Designing a minibinder against a DUF1707 domain-containing protein

The surface this binder covers is a set of loops on a DUF1707 domain-containing protein from Streptosporangiales. The loops display tyrosines and a tryptophan, whose rings offer broad faces and hydrogen-bonding edges, alongside charged residues, mostly lysines.

The target sequence is: MRVSDEDRERTASRLQHAFAEGRLTRPELEDRLGLALTARTYGDLLGLITDLPSAEQPPPQDDVVELESKSDHIKRSGDWAVPRRLRVTSKYGSADLDLSQAVIPHPVVEIEVDLTYGSAKIILPEGGTANVDGFRSDWGHVSTTDVPGRPRPGVLHVVVTGAAKYGTLTVRYPRKRWFTH

The starting design, a helical minibinder of 72 residues, is: SEDLEQIEAFIRAFERVEEAEAFSQLIPAWRDFMQRLLKAGPPSREERRAIERAERMTDRQPREIRRRLARQ

The two are predicted to dock like this:
């Protein structure tokens, strides 16, 4: 009868997904997340999600958008739509993924990066977080200066996996121009 | 062709490199050359063979090269 932490997390994921799809407003999401944290029964949790699609479980993570090239750079910027799962592959090209102005209807985005000779740069919106523990570079390095690794409710979290043989992975926030007076 | 001569020059450079840092500095030049070559169109059969040779020379792990410093 009593709910587990896993049940609360599953319900929270459903609520965040509904917010990302535009089915909940931000205040509605925050209210329901608060109620999910204090829920004691499955009935309490179900009451928070019964008006949402697929109320018994979170939507499946079944589709990966694949971006692939041999030598062309793979670039995305502006208000592009970021999928829940993205795979970027290139032998000679680099990847430059600017998420700072993107349309991201998912609280967690998974990006698999597989590069041979190129490097990857991922620009997060301010406040976003990224876990890069699943990424390696044989000859280069991984740079996440000032980007927290742990997810936070209400902000984008990116999980980066894969490898670059010779290139570097950089995850950062947008750069600011210096103002002169 | 000029592209084939350039590929052969990269092969010779990769063959002669003895330090991991020199190897890692050569890689961006190879990448940039290949990006330009492939944008111009598919390589000839002879160029493809040379490219395969060069790629095998770049297919190394850092640990395989760093030990050359101890032998020098």
């Amino acid at each position: 009868m009593r709910v587990s932490d896993e049940d609360r997390e599953r319900t929270a994921s459903r609520l965040q997904h509904a917010f990302a799809e535009g089915r909940l407003t931000r205040p509605e999401l925050e209210d329901r997340l608060g109620l999910a944290l204090t829920a004691r029964t499955y009935g309490d949790l179900l009451g928070l999600i019964t008006d949402l699609p697929s109320a018994e479980q979170p939507p499946p993570q079944d589709d990966v958008v694949e971006l692939e090239s041999k030598s062309d750079h793979i670039k995305r910027s502006g208000d592009w739509a970021v999928p829940r799962r993205l795979r970027v592959t290139s032998k000679y090209g680099s990847a430059d993924l600017d998420l700072s102005q993107a349309v991201i209807p998912h609280p967690v985005v998974e990006i698999e990066v597989d590069l041979t000779y190129g490097s990857a740069k991922i620009i997060l919106p301010e406040g976003g977080t990224a876990n890069v523990d699943g990424f390696r570079s044989d000859w280069g390095h991984v740079s996440t200066t000032d980007v927290p690794g742990r997810p936070r409710p209400g902000v984008l979290h990116v999980v980066v996996t894969g490898a670059a043989k010779y290139g570097t992975l950089t995850v950062r926030y947008p750069r600011k121009r210096w103002f002169t007076h | 062709s000029e592209d084939l001569e350039q590929i052969e020059a990269f092969i010779r450079a990769f063959e002669r490199v003895e330090e991991a840092e020199a190897f890692s500095q050569l890689i961006p030049a190879w990448r940039d050359f290949m990006q330009r070559l492939l944008k111009a169109g598919p390589p000839s059969r002879e160029e493809r063979r040379a490219i395969e040779r060069a790629e095998r020379m770049t297919d190394r792990q850092p640990r395989e090269i760093r030990r050359r410093l101890a032998r020098q």

The binder's second and third helices meet the target's aromatic residues Y92, Y117, W139 and Y166 and its lysines K91 and K165. Each round makes one or more replacements in the incumbent, the best design so far. Every structure and every effect on binding here comes from computation, not experiment.

Q: Is predicted binding to the target preserved in the I27F variant?

A: No, it is greatly reduced. In the incumbent, I27 on helix 2 rests against the target's Y166. The variant cannot be placed reliably on the target, so it is only an inference that a phenyl ring fits this spot poorly.

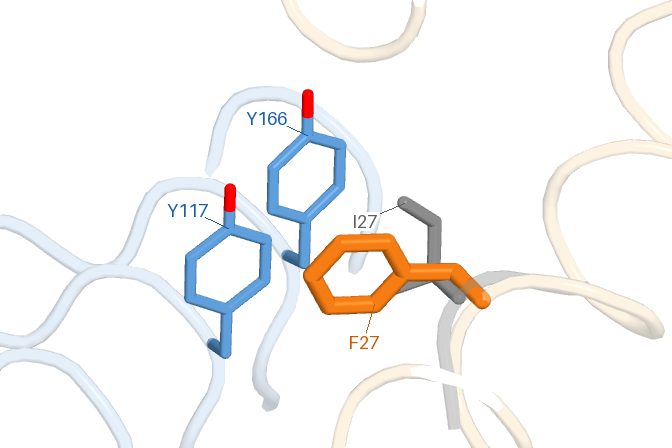
I27F is laid onto the incumbent's pose near target Y117 and Y166, with the old side chain gray, the new one orange and the target's residues blue. The close-ups each come from a single predicted structure, whose polar contacts are dashed; only those that persist from model to model count as bonds in the text.

Q: Is the variant with I27L, R60H and I65V predicted to improve on the incumbent?

A: No, it is a step backward. I27 and I65 normally touch the target's Y166 and W139 respectively, while R60 has no lasting partner. No dependable pose emerges, and this round cannot separate the replacements.

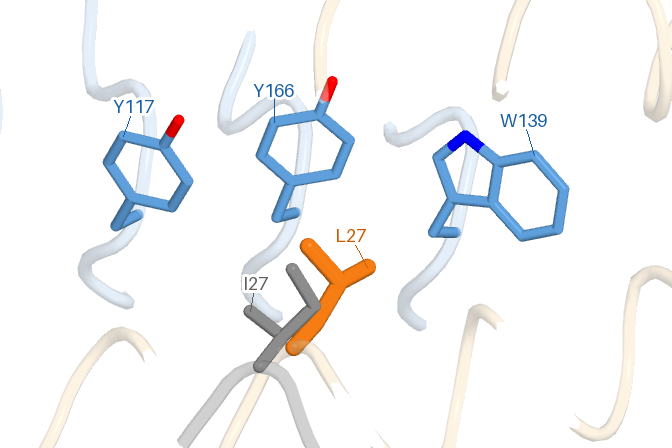
I27L is shown with target Y117, W139 and Y166.

Q: What does E55N do to predicted affinity?

A: It reduces it. E55 on helix 3 forms a salt bridge with the target's K91. The variant's placement is uncertain, but asparagine is neutral, so losing that charge pairing is a plausible cause.

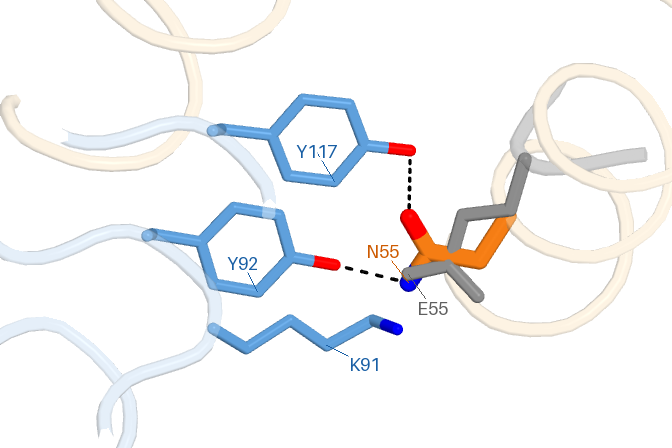
E55N is shown with target K91, Y92 and Y117.

Q: Would I27L alone be expected to give me a better binder?

A: No, a worse one, with no trustworthy pose. Leucine is as large as isoleucine and similarly hydrophobic, but branches farther from the backbone. This suggests that shape matters beside the target's Y166.

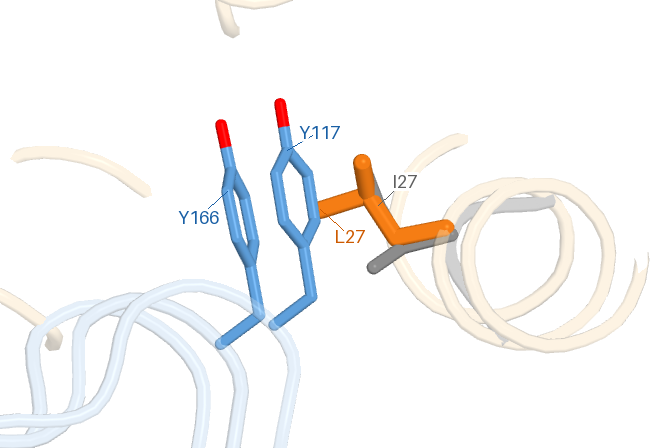
I27L is laid onto the incumbent's pose near target Y117 and Y166.

Q: Is the E55R variant predicted to bind better or worse than the incumbent?

A: Far worse. Arginine puts a positive charge where glutamate pairs with the target's K91. Repulsion could explain why this costs more than neutral asparagine, though there is no reliable pose to check.

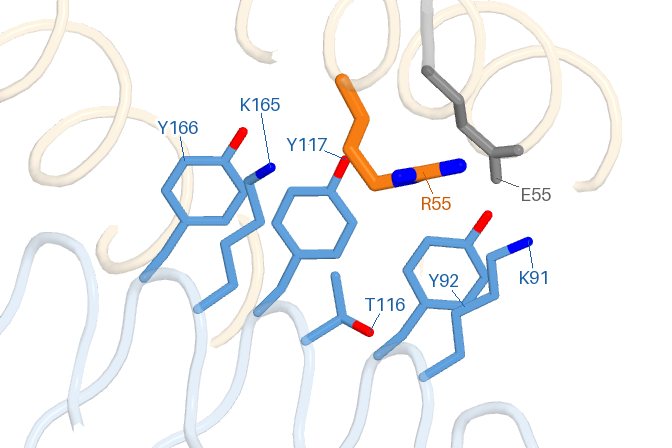
E55R is shown with target residues including K91, Y92, Y117 and K165.

Q: Should D59Y go forward into affinity maturation?

A: No, it is predicted to undermine binding. D59 on helix 3 makes a salt bridge with the target's K165, whereas Y59 offers that lysine only a backbone hydrogen bond. Negative charge appears useful here too.

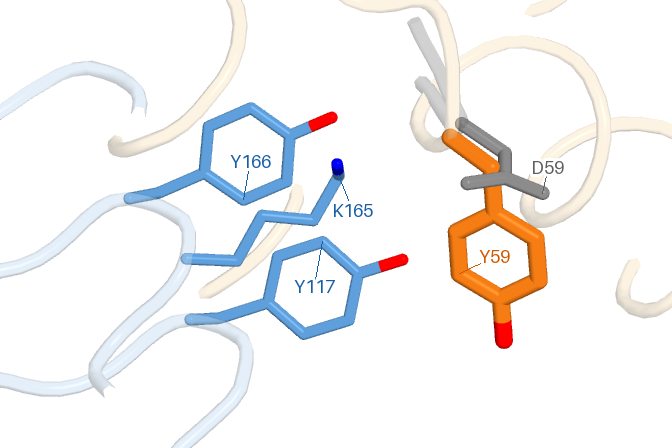
D59Y is shown with target Y117, K165 and Y166.

Q: Does the T58R variant preserve modelled binding?

A: No, it falls sharply. T58 on helix 3 sits against the target's Y166. A long, charged arginine may not fit where a small residue meets that ring, but the variant's position is unresolved.

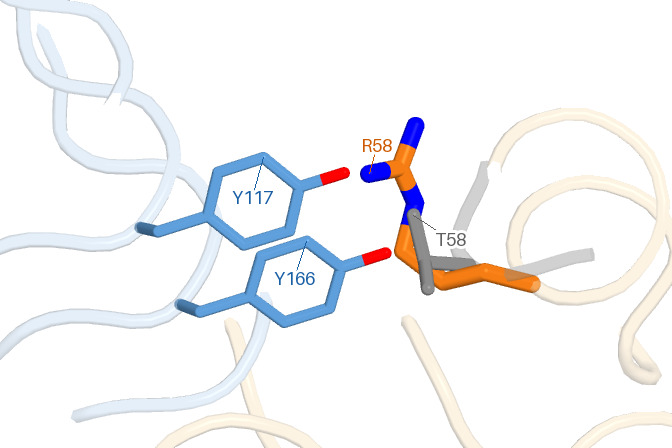
T58R is laid onto the incumbent's pose near target Y117 and Y166.

Q: Are S24F, M34W and L38Q together a predicted improvement?

A: No, a large step backward. Along helix 2, S24 touches the target's W139, while M34 and L38 lie against its Y92. Crowding by the new rings or the polarity of glutamine could be responsible, and without a credible pose the cause stays open.

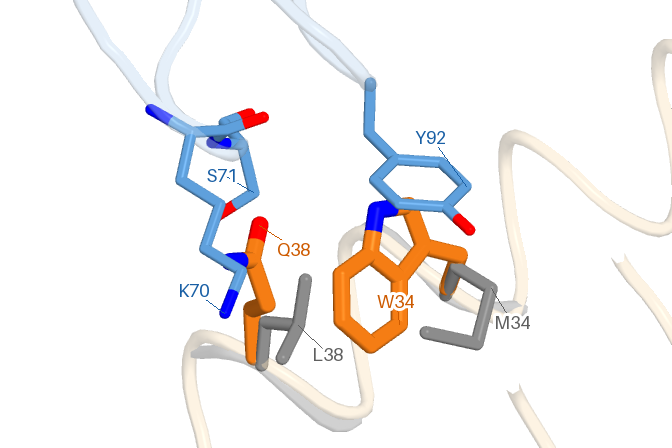
M34W and L38Q are laid onto the incumbent's pose near target K70, S71 and Y92.

Q: How does R60V affect computed affinity?

A: It leaves it about the same. R60 on helix 3 has no consistent contact with the target, and valine only grazes the target's W139, so this position seems peripheral. The binder's W30 gains a hydrogen bond to target Y166 without evident benefit. The starting design remains the incumbent.

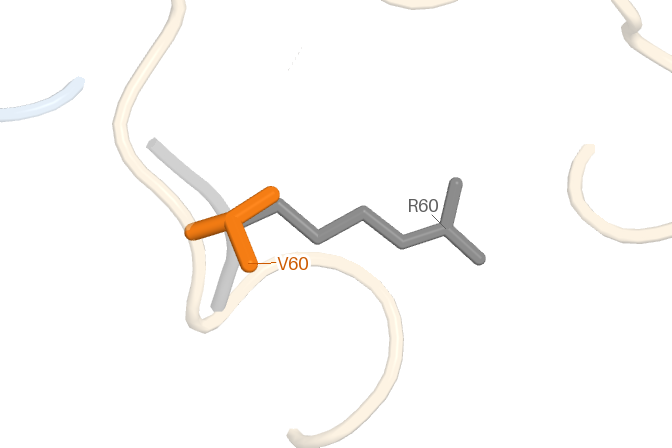
R60V is shown with the old binder laid onto the new pose and no target residue near enough to draw.

Q: Would ordering P62M be expected to get me a better binder?

A: Yes, a far better one, and it becomes the incumbent. P62 on helix 3 touches the target's W139, but methionine reaches both W139 and Y166. Elsewhere, the binder's S24 trades packing for a hydrogen bond with W139, its W30 gains a hydrogen bond to target Y92, and its D59 adds a backbone hydrogen bond to Y166. A flexible, nonpolar side chain probably fills the space between the rings better, and removing proline may also steady the helix.

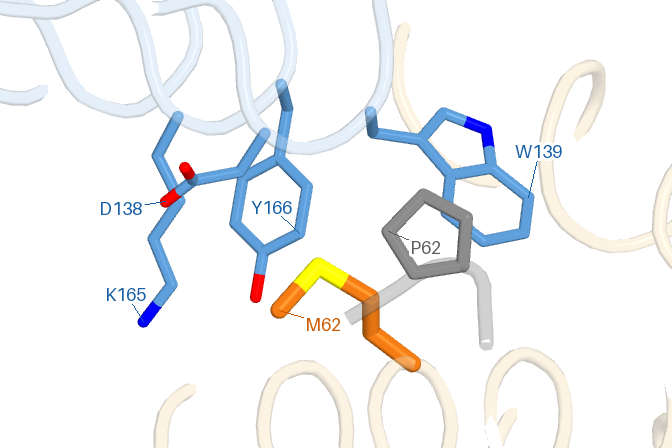
P62M is shown near target D138, W139, K165 and Y166, with the old binder laid onto the new pose.

Q: With Q35I, R48Q and T58V added, is predicted binding better or worse?

A: Better, and all three join P62M in the incumbent. On helix 2, I35 still lies against the target's Y92 but gives up glutamine's hydrogen bond to its backbone. V58 keeps threonine's contact with target Y166, and position 48 has no steady contact before or after. The binder's W30 loses its hold on Y92, while D59 swaps its backbone hydrogen bond to Y166 for one through its side chain. More hydrophobic surface against the tyrosines may explain the gain, but no single replacement can be credited.

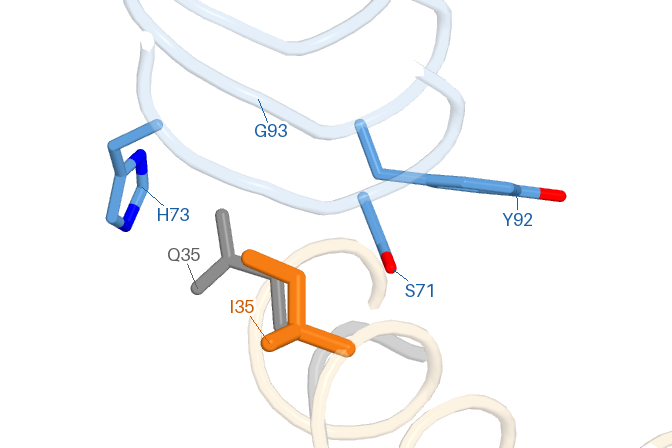
Q35I is shown with target S71, H73, Y92 and G93.

Q: Should S24E, R31H and M34I be taken forward?

A: No, they are predicted to weaken binding greatly. E24 leans on the target's W139 but lacks serine's hydrogen bond. H31 keeps arginine's contacts with target Y92 and Y117 and adds hydrogen bonds to their backbones, while I34 still meets Y92. The binder's R66 gains a salt bridge with target D138, and its L38 loses touch with target K70. These mixed changes do not explain so large a drop.

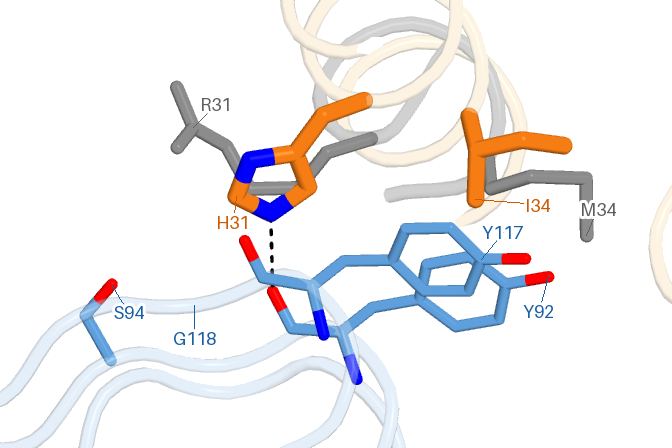
R31H and M34I are shown with target Y92, S94, Y117 and G118.

Q: Is computed binding preserved with E55D?

A: Yes, essentially, and the incumbent stays. The shorter aspartate keeps the salt bridge with the target's K91. It gives up a hydrogen bond to target Y92, and hydrogen-bonds to Y117 instead of resting against it. Set beside E55N and E55R, this suggests that charge matters more than length here.

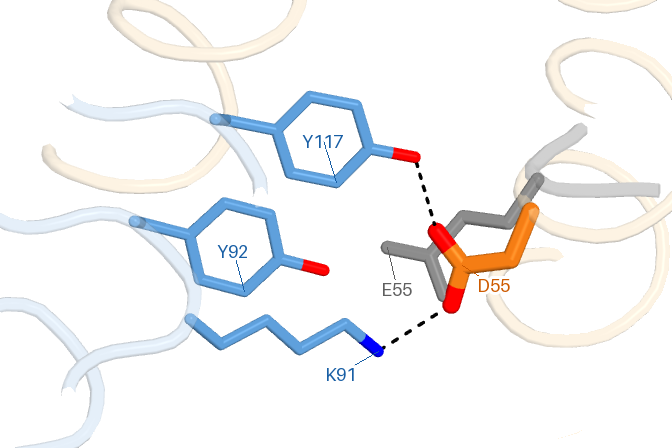
E55D is shown with target K91, Y92 and Y117.

Q: Is the combination of F23L, R31K and D59E predicted to beat the incumbent?

A: No, it is a step backward. F23 on helix 2 contacts the target's W139 and Y166, while leucine holds neither. K31 retains target Y117 but loses Y92, and E59 keeps the K165 salt bridge without the hydrogen bond to Y166. The binder's S24 also loses its bond to W139. Thinner coverage of the aromatic residues is a likely, shared cause.

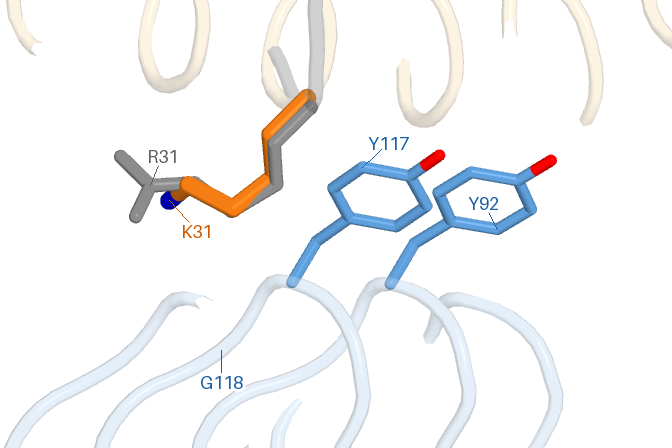
R31K is shown with target Y92, Y117 and G118.

Q: What do M34F, I65W and R66K do to modelled affinity?

A: They reduce it greatly. F34 still meets the target's Y92, and W65 and K66 still meet its W139. However, position 66 loses a hydrogen bond to the backbone of target D138, and the binder's R31 leaves Y92. New contacts, including binder L69 against W139, do not compensate. The bulkier rings may fit poorly, though the contacts alone do not show it.

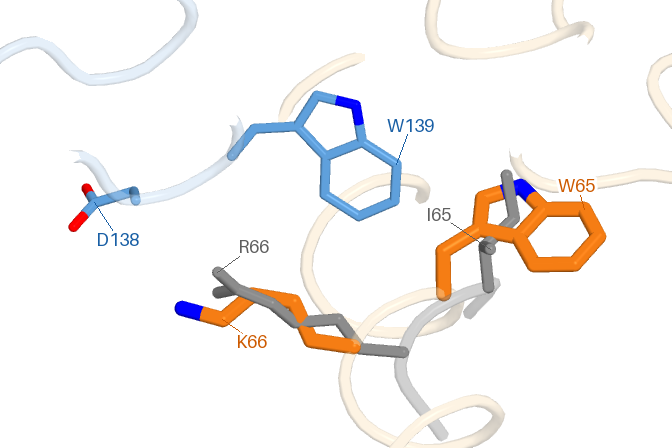
R66K and I65W are shown with target D138 and W139.

Q: Would I27N, M62I and R66I give me a better predicted binder?

A: No, a far worse one. Polar N27 only brushes the target's Y117 and Y166, where isoleucine sits firmly. I66 loses arginine's contacts with target D138 and W139, while I62 still reaches W139 and Y166. The losses at 27 and 66 are the visible suspects, but neither is isolated.

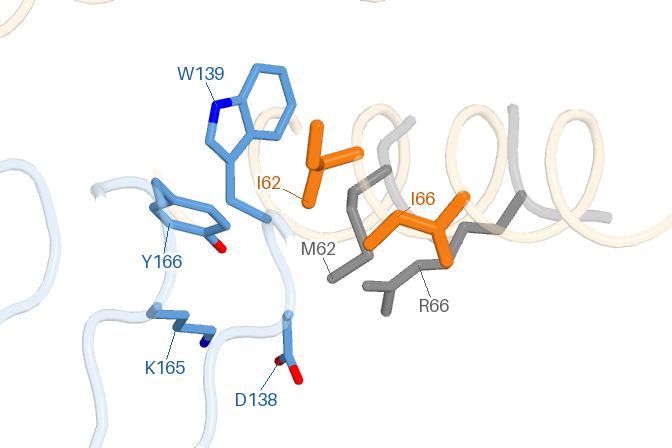
M62I and R66I are shown with target D138, W139, K165 and Y166.

Q: Is the variant with I35T, E55Y and R66N expected to bind better or worse?

A: Far worse, and it has no reliable pose. The replacements remove a hydrophobic partner of the target's Y92, the acid paired with its K91, and the arginine that reaches its D138 and W139. Losing the acid fits earlier rounds, though any of these could contribute.

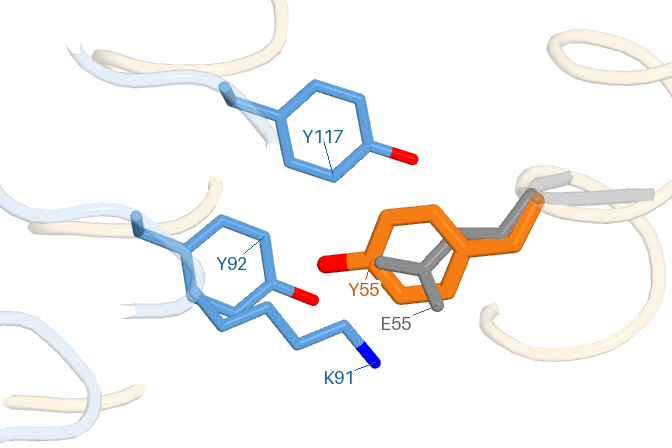
E55Y is laid onto the incumbent's pose near target K91, Y92 and Y117.

Q: Should R66K alone go into affinity maturation?

A: It is optional, since predicted binding is about the same, and the incumbent keeps arginine. Lysine likewise hydrogen-bonds to the backbone of target D138 and lies against W139. The earlier drop with M34F, I65W and R66K therefore probably comes from the aromatic replacements or from the combination.

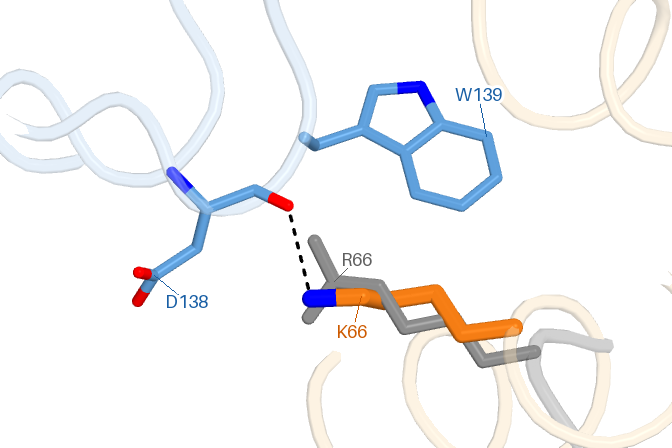
R66K is shown with target D138 and W139.

The best design overall carries Q35I, R48Q, T58V and P62M. It is predicted to bind far better than the start, with a confidently modelled interface.

Its sequence is: SEDLEQIEAFIRAFERVEEAEAFSQLIPAWRDFMIRLLKAGPPSREEQRAIERAERMVDRQMREIRRRLARQ

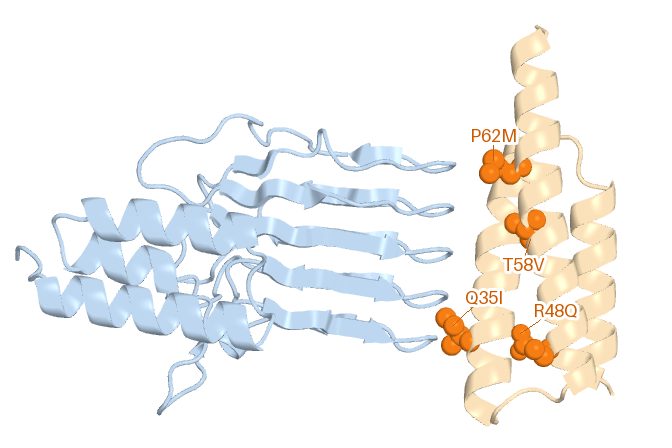
The final complex shows the target in pale blue and the binder in pale orange, with side chains that differ from the start as orange spheres.

For this target, the predictions favor a binder that covers the aromatic loops with well-fitted, mostly nonpolar side chains. The clearest gain comes from methionine at 62, which, like F23, spans the target's W139 and Y166. Isoleucine at 27, against target Y117 and Y166, does better than either leucine or phenylalanine. The binder's M34, I35 and L38 cover Y92, its W30 and R31 meet Y117, a compact V58 meets Y166, and I65 meets W139, although most of these positions are not tested singly.

Around that core, the predictions favor an acid of either length at 55 for target K91, aspartate at 59 for K165, and arginine or lysine at 66 beside D138 and W139. Position 60 appears tolerant. They disfavor removing or reversing those negative charges, placing arginine at 58, and the tested combinations that put large rings at 24, 34 or 65.